The target is a transcription factor zinc-finger domain-containing protein from the Terrabacteria group.

Target sequence: MKATICPKCNSTLESLIFDNIEIDRCRQCAGLWFDSLEAEKLKAIQGSETLDLGDPAVNSRFDRVLQEIKCPKCRGKMLRMLDIDLYTIWYEKCTKCHGVWLDAGEFKRYKQNFRPRGAINRTLSAFRHKSP

Starting nanobody, the first template (numbered sequentially): QVQLQESGGGLVQAGGSLRLSCTTSGFTSDNDIDSWFRQAPGEEREFVGAISALDGSVDYADSVKGRFTISRDNAKNTFYLQMNSLKTEDTAVYYCARLRIDGDSFSLLVWGQGTQVTVSS

Co-folded model of the target and the binder:
Amino acid sequence: MKATICPKCNSTLESLIFDNIEIDRCRQCAGLWFDSLEAEKLKAIQGSETLDLGDPAVNSRFDRVLQEIKCPKCRGKMLRMLDIDLYTIWYEKCTKCHGVWLDAGEFKRYKQNFRPRGAINRTLSAFRHKSP
Amino acid sequence: QVQLQESGGGLVQAGGSLRLSCTTSGFTSDNDIDSWFRQAPGEEREFVGAISALDGSVDYADSVKGRFTISRDNAKNTFYLQMNSLKTEDTAVYYCARLRIDGDSFSLLVWGQGTQVTVSS
Repeated sequence: MKATICPKCNSTLESLIFDNIEIDRCRQCAGLWFDSLEAEKLKAIQGSETLDLGDPAVNSRFDRVLQEIKCPKCRGKMLRMLDIDLYTIWYEKCTKCHGVWLDAGEFKRYKQNFRPRGAINRTLSAFRHKSP
Repeated sequence: QVQLQESGGGLVQAGGSLRLSCTTSGFTSDNDIDSWFRQAPGEEREFVGAISALDGSVDYADSVKGRFTISRDNAKNTFYLQMNSLKTEDTAVYYCARLRIDGDSFSLLVWGQGTQVTVSS
């Protein structure tokens, strides 16, 4: 199965390759689809922020309205996820295939999160170390 | 299934105080966190603060530390946001949300419907 249609705006996705990792980007809204663990791998690779055409200082237009979306790869249920660090990042994660969708600008924020320990805030950090 | 309902919003002058309430229903897991967010027009929802369902630990965004306090009354299934020394930039729709710890991130379980807070100068 391959992601071909943007789950947010219904435009087509284009395939991109960076350092032999394939991702998909919406031709219209520039949101990004990552298969399981690909965003984490790309975060560690210098220059990968060029995949994201968005402006990390500009809020996503999709964040203002609660939307149920389906996985663009497997049509599974998507969960709305939150990562809080230097930047707050909302994203969707597929419960079935574990791929993630980041709106334009959010991958650039993600690359900047987990700043050196001296730069942090501490918001929710106490909760992140709790084991289930 | 968990449901959340906010109340307590309104109009208040700068320097004033207001207390918001969020009534919860449904099951609560040890990994659940009850939280407050706010959204000003044209902005994304911003984290305000949270309280752990397990041990009552609290954390706050830097912009509200020292002015806002979160507490919980388990007998009433309600948690609160006490807002003091309010500023005009605190004007927003305030939402409660239930989060679940999910590795280094959180999954959003549910939003409340929101309550408007307006701080006038």

All structures and binding effects described here are computational predictions, not laboratory measurements.

## Candidate 1: L108H

Problem: If L108H were the only difference from the template, would binding stay the same?

Solution: No, predicted binding falls sharply. In the binder's CDR3 loop, L108 rests against target R80 and shares a backbone hydrogen bond with it. Histidine leaves no reliable pose, perhaps because its polar ring replaces leucine's packing poorly.

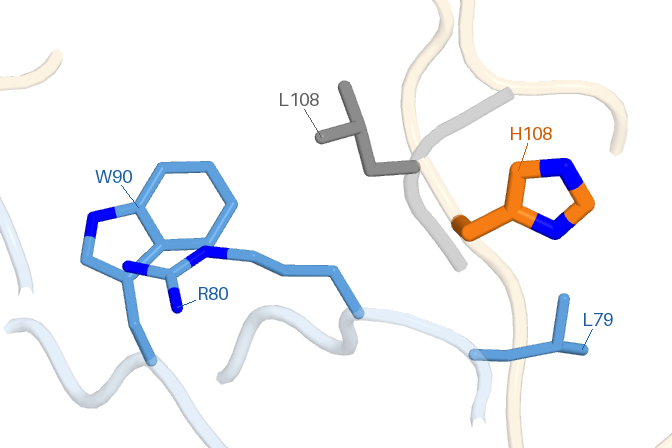
L108H overlaid on the template's pose, with the old side chain gray, the new one orange, and target L79, R80 and W90 blue. Each close-up shows one of several predicted models, with close polar atoms joined by dashes; a bond that most other predictions lack is treated as absent in the text.

## Candidate 2: L99I

Problem: Does L99I improve recognition of the target?

Solution: No, predicted recognition is far worse. CDR3 residue L99 touches target L82, whereas the isoleucine variant cannot be placed confidently. Both side chains are hydrophobic and equal in size, suggesting that the position of the branch matters.

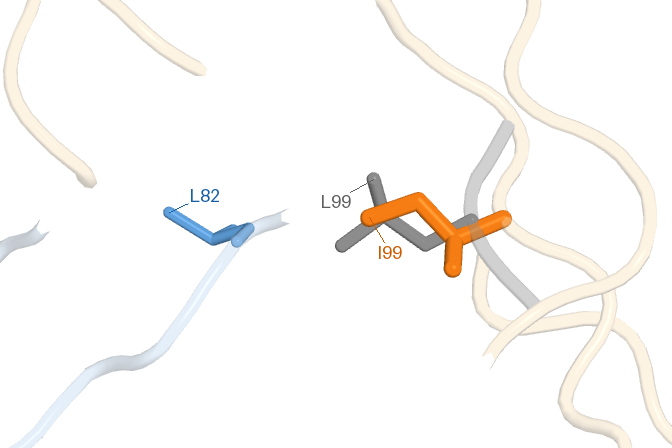
L99I overlaid on the template's pose, beside target L82.

## Candidate 3: L99Y

Problem: Is binding diminished in the L99Y variant?

Solution: Yes, modelled binding is greatly diminished. Leucine's contact with target L82 gives way to an uncertain pose. Tyrosine may be too bulky for this spot.

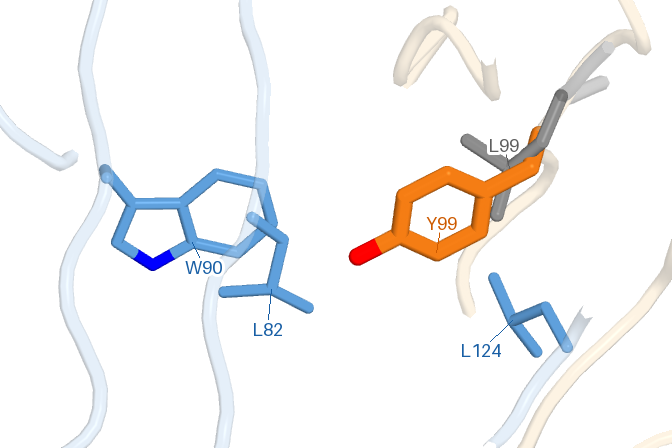
L99Y with target L82, W90 and L124.

## Candidate 4: F106K

Problem: Is F106K worth pursuing for binding?

Solution: No, it is predicted to bind far worse. In CDR3, F106 pairs its backbone with target L82 and lies against target L124 and R128. No convincing complex emerges with lysine, which plausibly loses aromatic packing while bringing positive charge near an arginine.

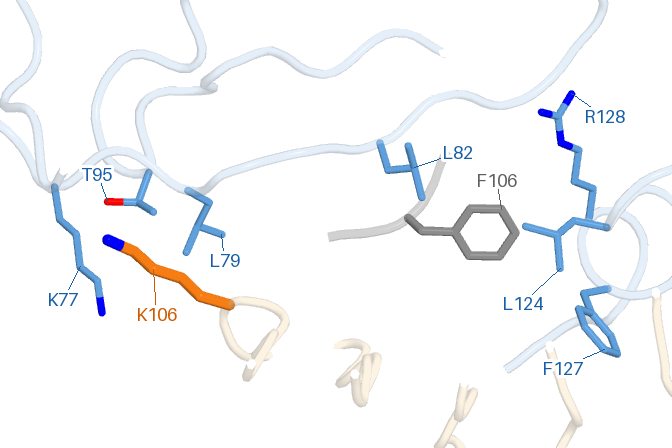
F106K overlaid on the template's pose, with target residues including L82, L124 and R128.

## Candidate 5: S105T

Problem: With S105T as the only change, would binding remain the same?

Solution: No, it is expected to decrease. CDR3 residue S105 hydrogen-bonds to target Y91. Threonine keeps a hydroxyl, yet the pose becomes doubtful, possibly because the added methyl crowds that bond.

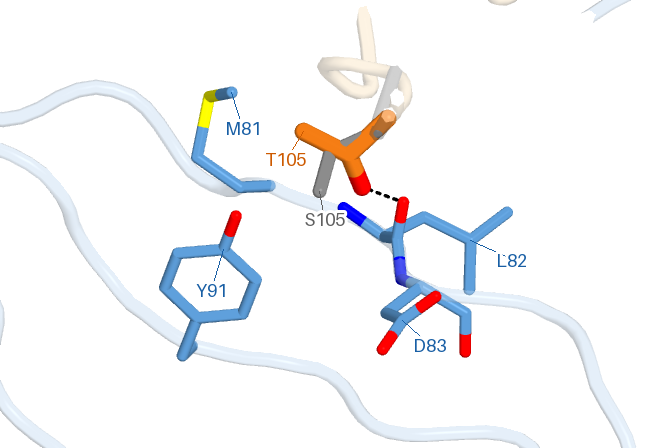
S105T with target M81, L82, D83 and Y91.

## Candidate 6: I33V

Problem: Does I33V confer better recognition?

Solution: Yes, predicted recognition improves. This CDR1 position touches target F127 before and after. Binder S57 now also reaches F127, while binder E43 loses its hydrogen bond to target N59. The smaller valine may let the target's ring settle more comfortably. I33V enters the template.

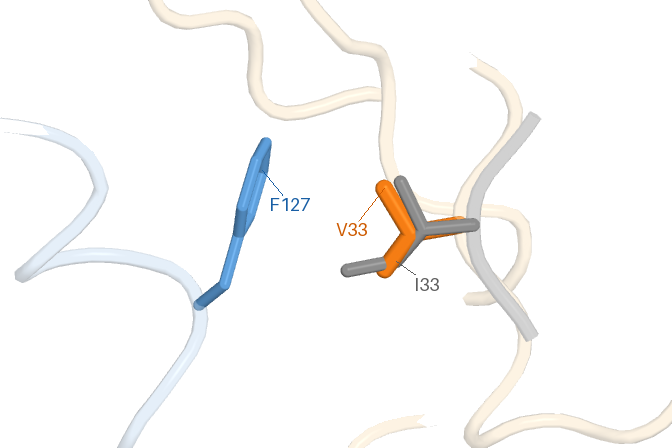
I33V beside target F127.

## Candidate 7: V33F

Problem: Does V33F diminish binding?

Solution: Yes, computed binding declines. The pose shifts, and binder residue 33 meets target I120 instead of F127. Binder S57 also leaves F127, and binder F47 and D59 lose interactions with target L124. The large ring seems to displace the existing fit.

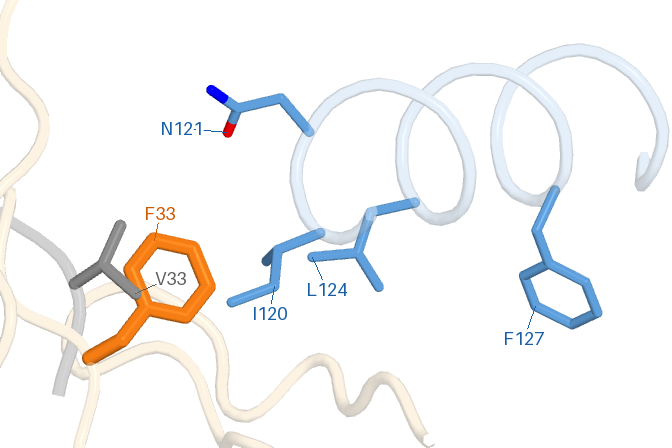
V33F with target I120, N121, L124 and F127.

## Candidate 8: S107I

Problem: Is the S107I variant worth pursuing?

Solution: Yes, it is predicted to bind better. Serine at this CDR3 position touches only target M81, while isoleucine reaches both L79 and M81. A nonpolar side chain probably covers this hydrophobic face of the target's strand better. Although binder S57 loses contact with target F127, the template becomes I33V+S107I.

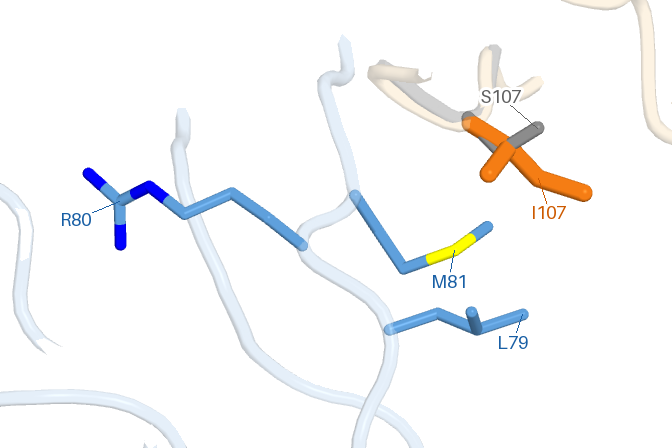
S107I with target L79, R80 and M81.

## Candidate 9: L99D

Problem: If only L99D were added, would binding hold steady?

Solution: No, predicted binding drops steeply. Binder L99 only grazes target L82 in this template, yet aspartate leaves no dependable pose. Burying a charge beside that leucine is likely costly.

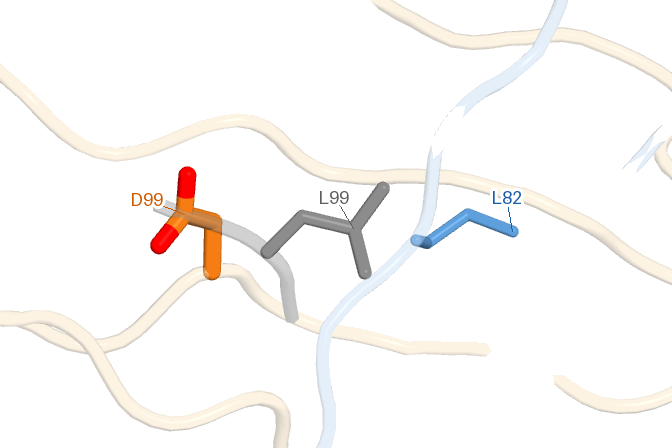
L99D overlaid on the template's pose, beside target L82.

## Candidate 10: I101W

Problem: Does I101W improve recognition?

Solution: No, modelled recognition worsens. CDR3 residue I101 just brushes target F127, and tryptophan makes fuller contact. However, the pose moves, separating binder D59 from target F127 and binder D102 from target M81. The local gain apparently costs more elsewhere.

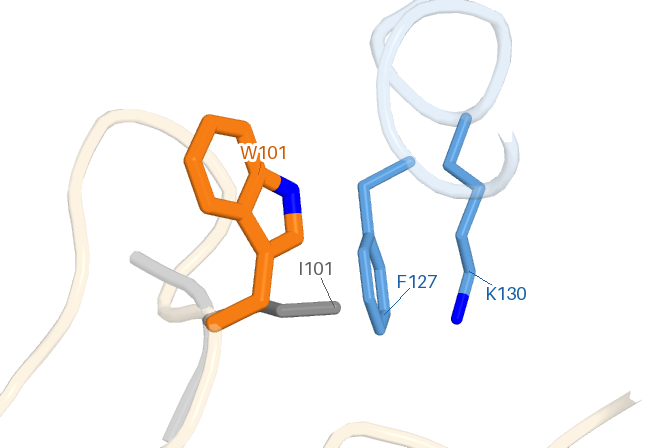
I101W with target F127 and K130.

## Candidate 11: A53W

Problem: Is binding diminished by A53W?

Solution: No, predicted binding is about the same. Neither side chain at this CDR2 position contacts the target consistently, which may explain why the bulk is tolerated. The template keeps alanine.

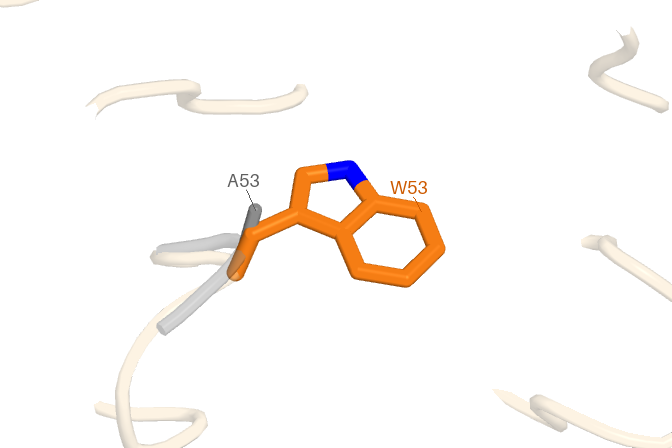
A53W, with no target residue close enough to draw.

## Candidate 12: D55L

Problem: Is D55L worth pursuing?

Solution: Not for binding, which is computed to be roughly unchanged. CDR2 residue D55 forms a salt bridge with target K130, whereas leucine finds no stable partner and the pose shifts. The bridge seems dispensable, but the template retains D55.

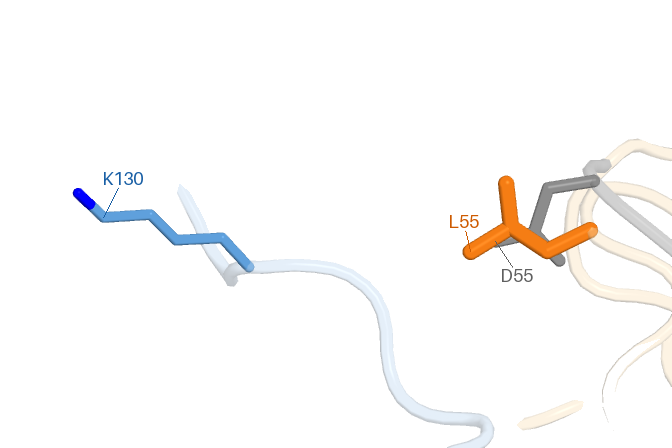
D55L beside target K130.

## Candidate 13: I107L

Problem: Would binding stay the same with I107L alone?

Solution: No, it is predicted to fall greatly. Both side chains touch target L79 and M81, so the contacts do not explain the loss. Isoleucine's branch near the backbone might better support an extended, strand-like CDR3.

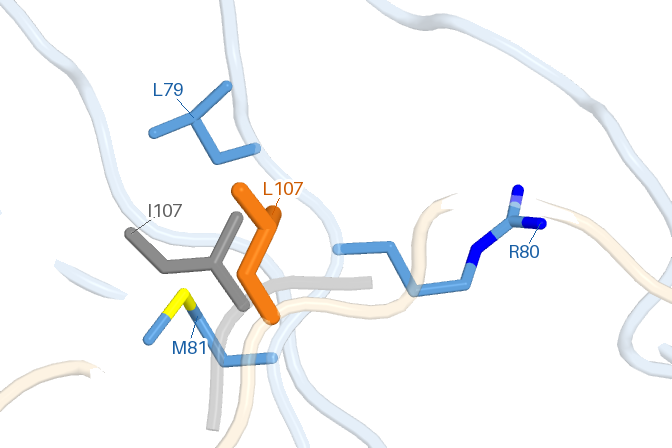
I107L with target L79, R80 and M81.

## Candidate 14: I107P

Problem: Does I107P give better recognition?

Solution: No, expected recognition is much poorer. Isoleucine's packing against target L79 and M81 gives way to an unreliable pose. Proline may distort the backbone pairing that its binder neighbours F106 and L108 make with the target.

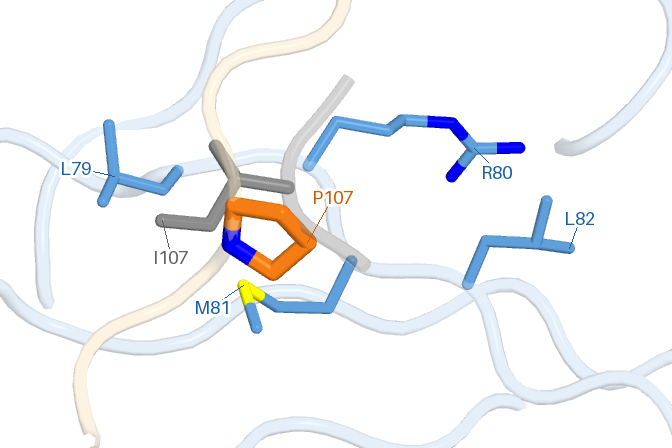
I107P overlaid on the template's pose, with target L79, R80, M81 and L82.

## Candidate 15: D104Q

Problem: Is binding diminished in the D104Q variant?

Solution: No, predicted binding is enhanced. CDR3 residue D104 hydrogen-bonds to target H129 and, through the backbone, R128. Glutamine instead lies against target F114, and binder N31 gains contact with target P132. A longer, neutral side chain may suit that aromatic neighbour. D104Q joins the template.

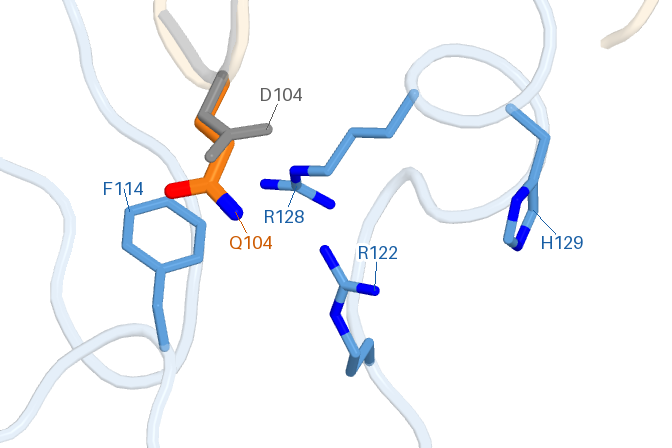
D104Q with target F114, R122, R128 and H129.

## Candidate 16: S52R

Problem: Is S52R worth taking further?

Solution: Not for binding, where the prediction hardly changes. Arginine keeps this CDR2 position's contact with target F127 and adds a hydrogen bond to its backbone. Binder N31 loses target P132, and binder S57 loses its hydrogen bond to target K130, perhaps cancelling the gain. The template keeps serine.

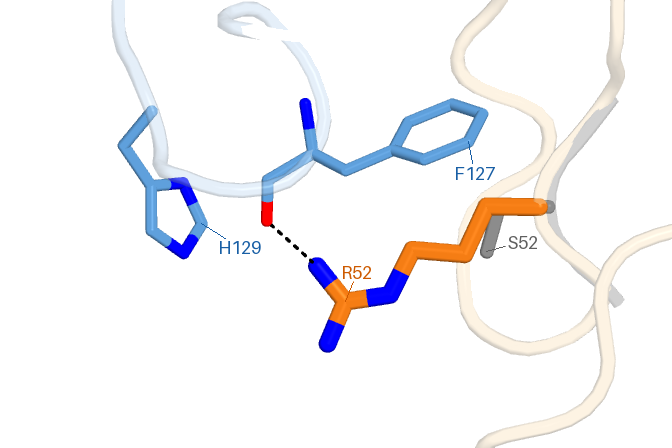
S52R with target F127 and H129.

## Candidate 17: S52V

Problem: If S52V were the only new mutation, would binding be unchanged?

Solution: No, modelled binding decreases. Valine, like serine, touches target F127, but binder N31, F47 and D55 lose interactions with target P132, L124 and K130, respectively. Since arginine is tolerated, branching or lost polarity is a likelier cause than size.

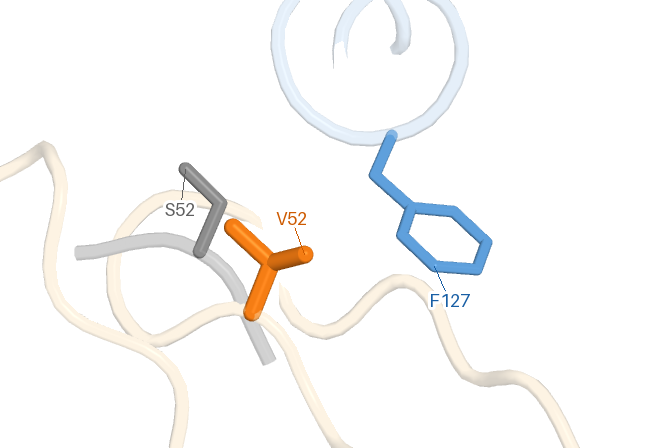
S52V beside target F127.

## What this target wants

The best design carries I33V+S107I+D104Q and is predicted to bind far better than the starting nanobody.

Final sequence: QVQLQESGGGLVQAGGSLRLSCTTSGFTSDNDVDSWFRQAPGEEREFVGAISALDGSVDYADSVKGRFTISRDNAKNTFYLQMNSLKTEDTAVYYCARLRIDGQSFILLVWGQGTQVTVSS

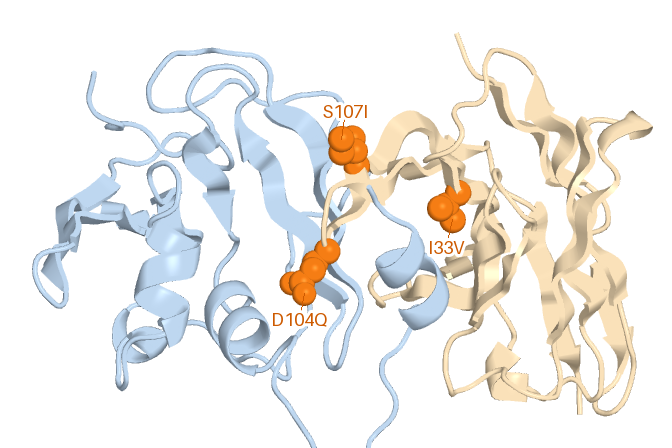
The final complex, with the target pale blue, the binder pale orange and the mutated side chains as orange spheres.

The predictions favor a CDR3 that runs along the target's strand, with binder F106 and L108 pairing their backbones with target L82 and R80. Between them, isoleucine at 107 covers target L79 and M81. They also favor leucine at binder position 99 against target L82, serine at 105 for hydrogen bonds to target D83 and Y91, and glutamine at 104 beside target F114.

Around target F127, the preferred binder residues are the modest hydrophobic V33 and I101, with polar serine or arginine at 52. Framework F37, F47 and W111 add aromatic packing, though no candidate tests them, and binder positions 53 and 55 tolerate the mutations tried.

In the binder, the predictions argue against large rings at 33, 99 and 101, aspartate at 99, lysine at 106, histidine at 108, proline at 107 and valine at 52. Even the conservative L99I, S105T and I107L lower predicted binding, suggesting that this target is sensitive to side-chain shape as well as chemical class.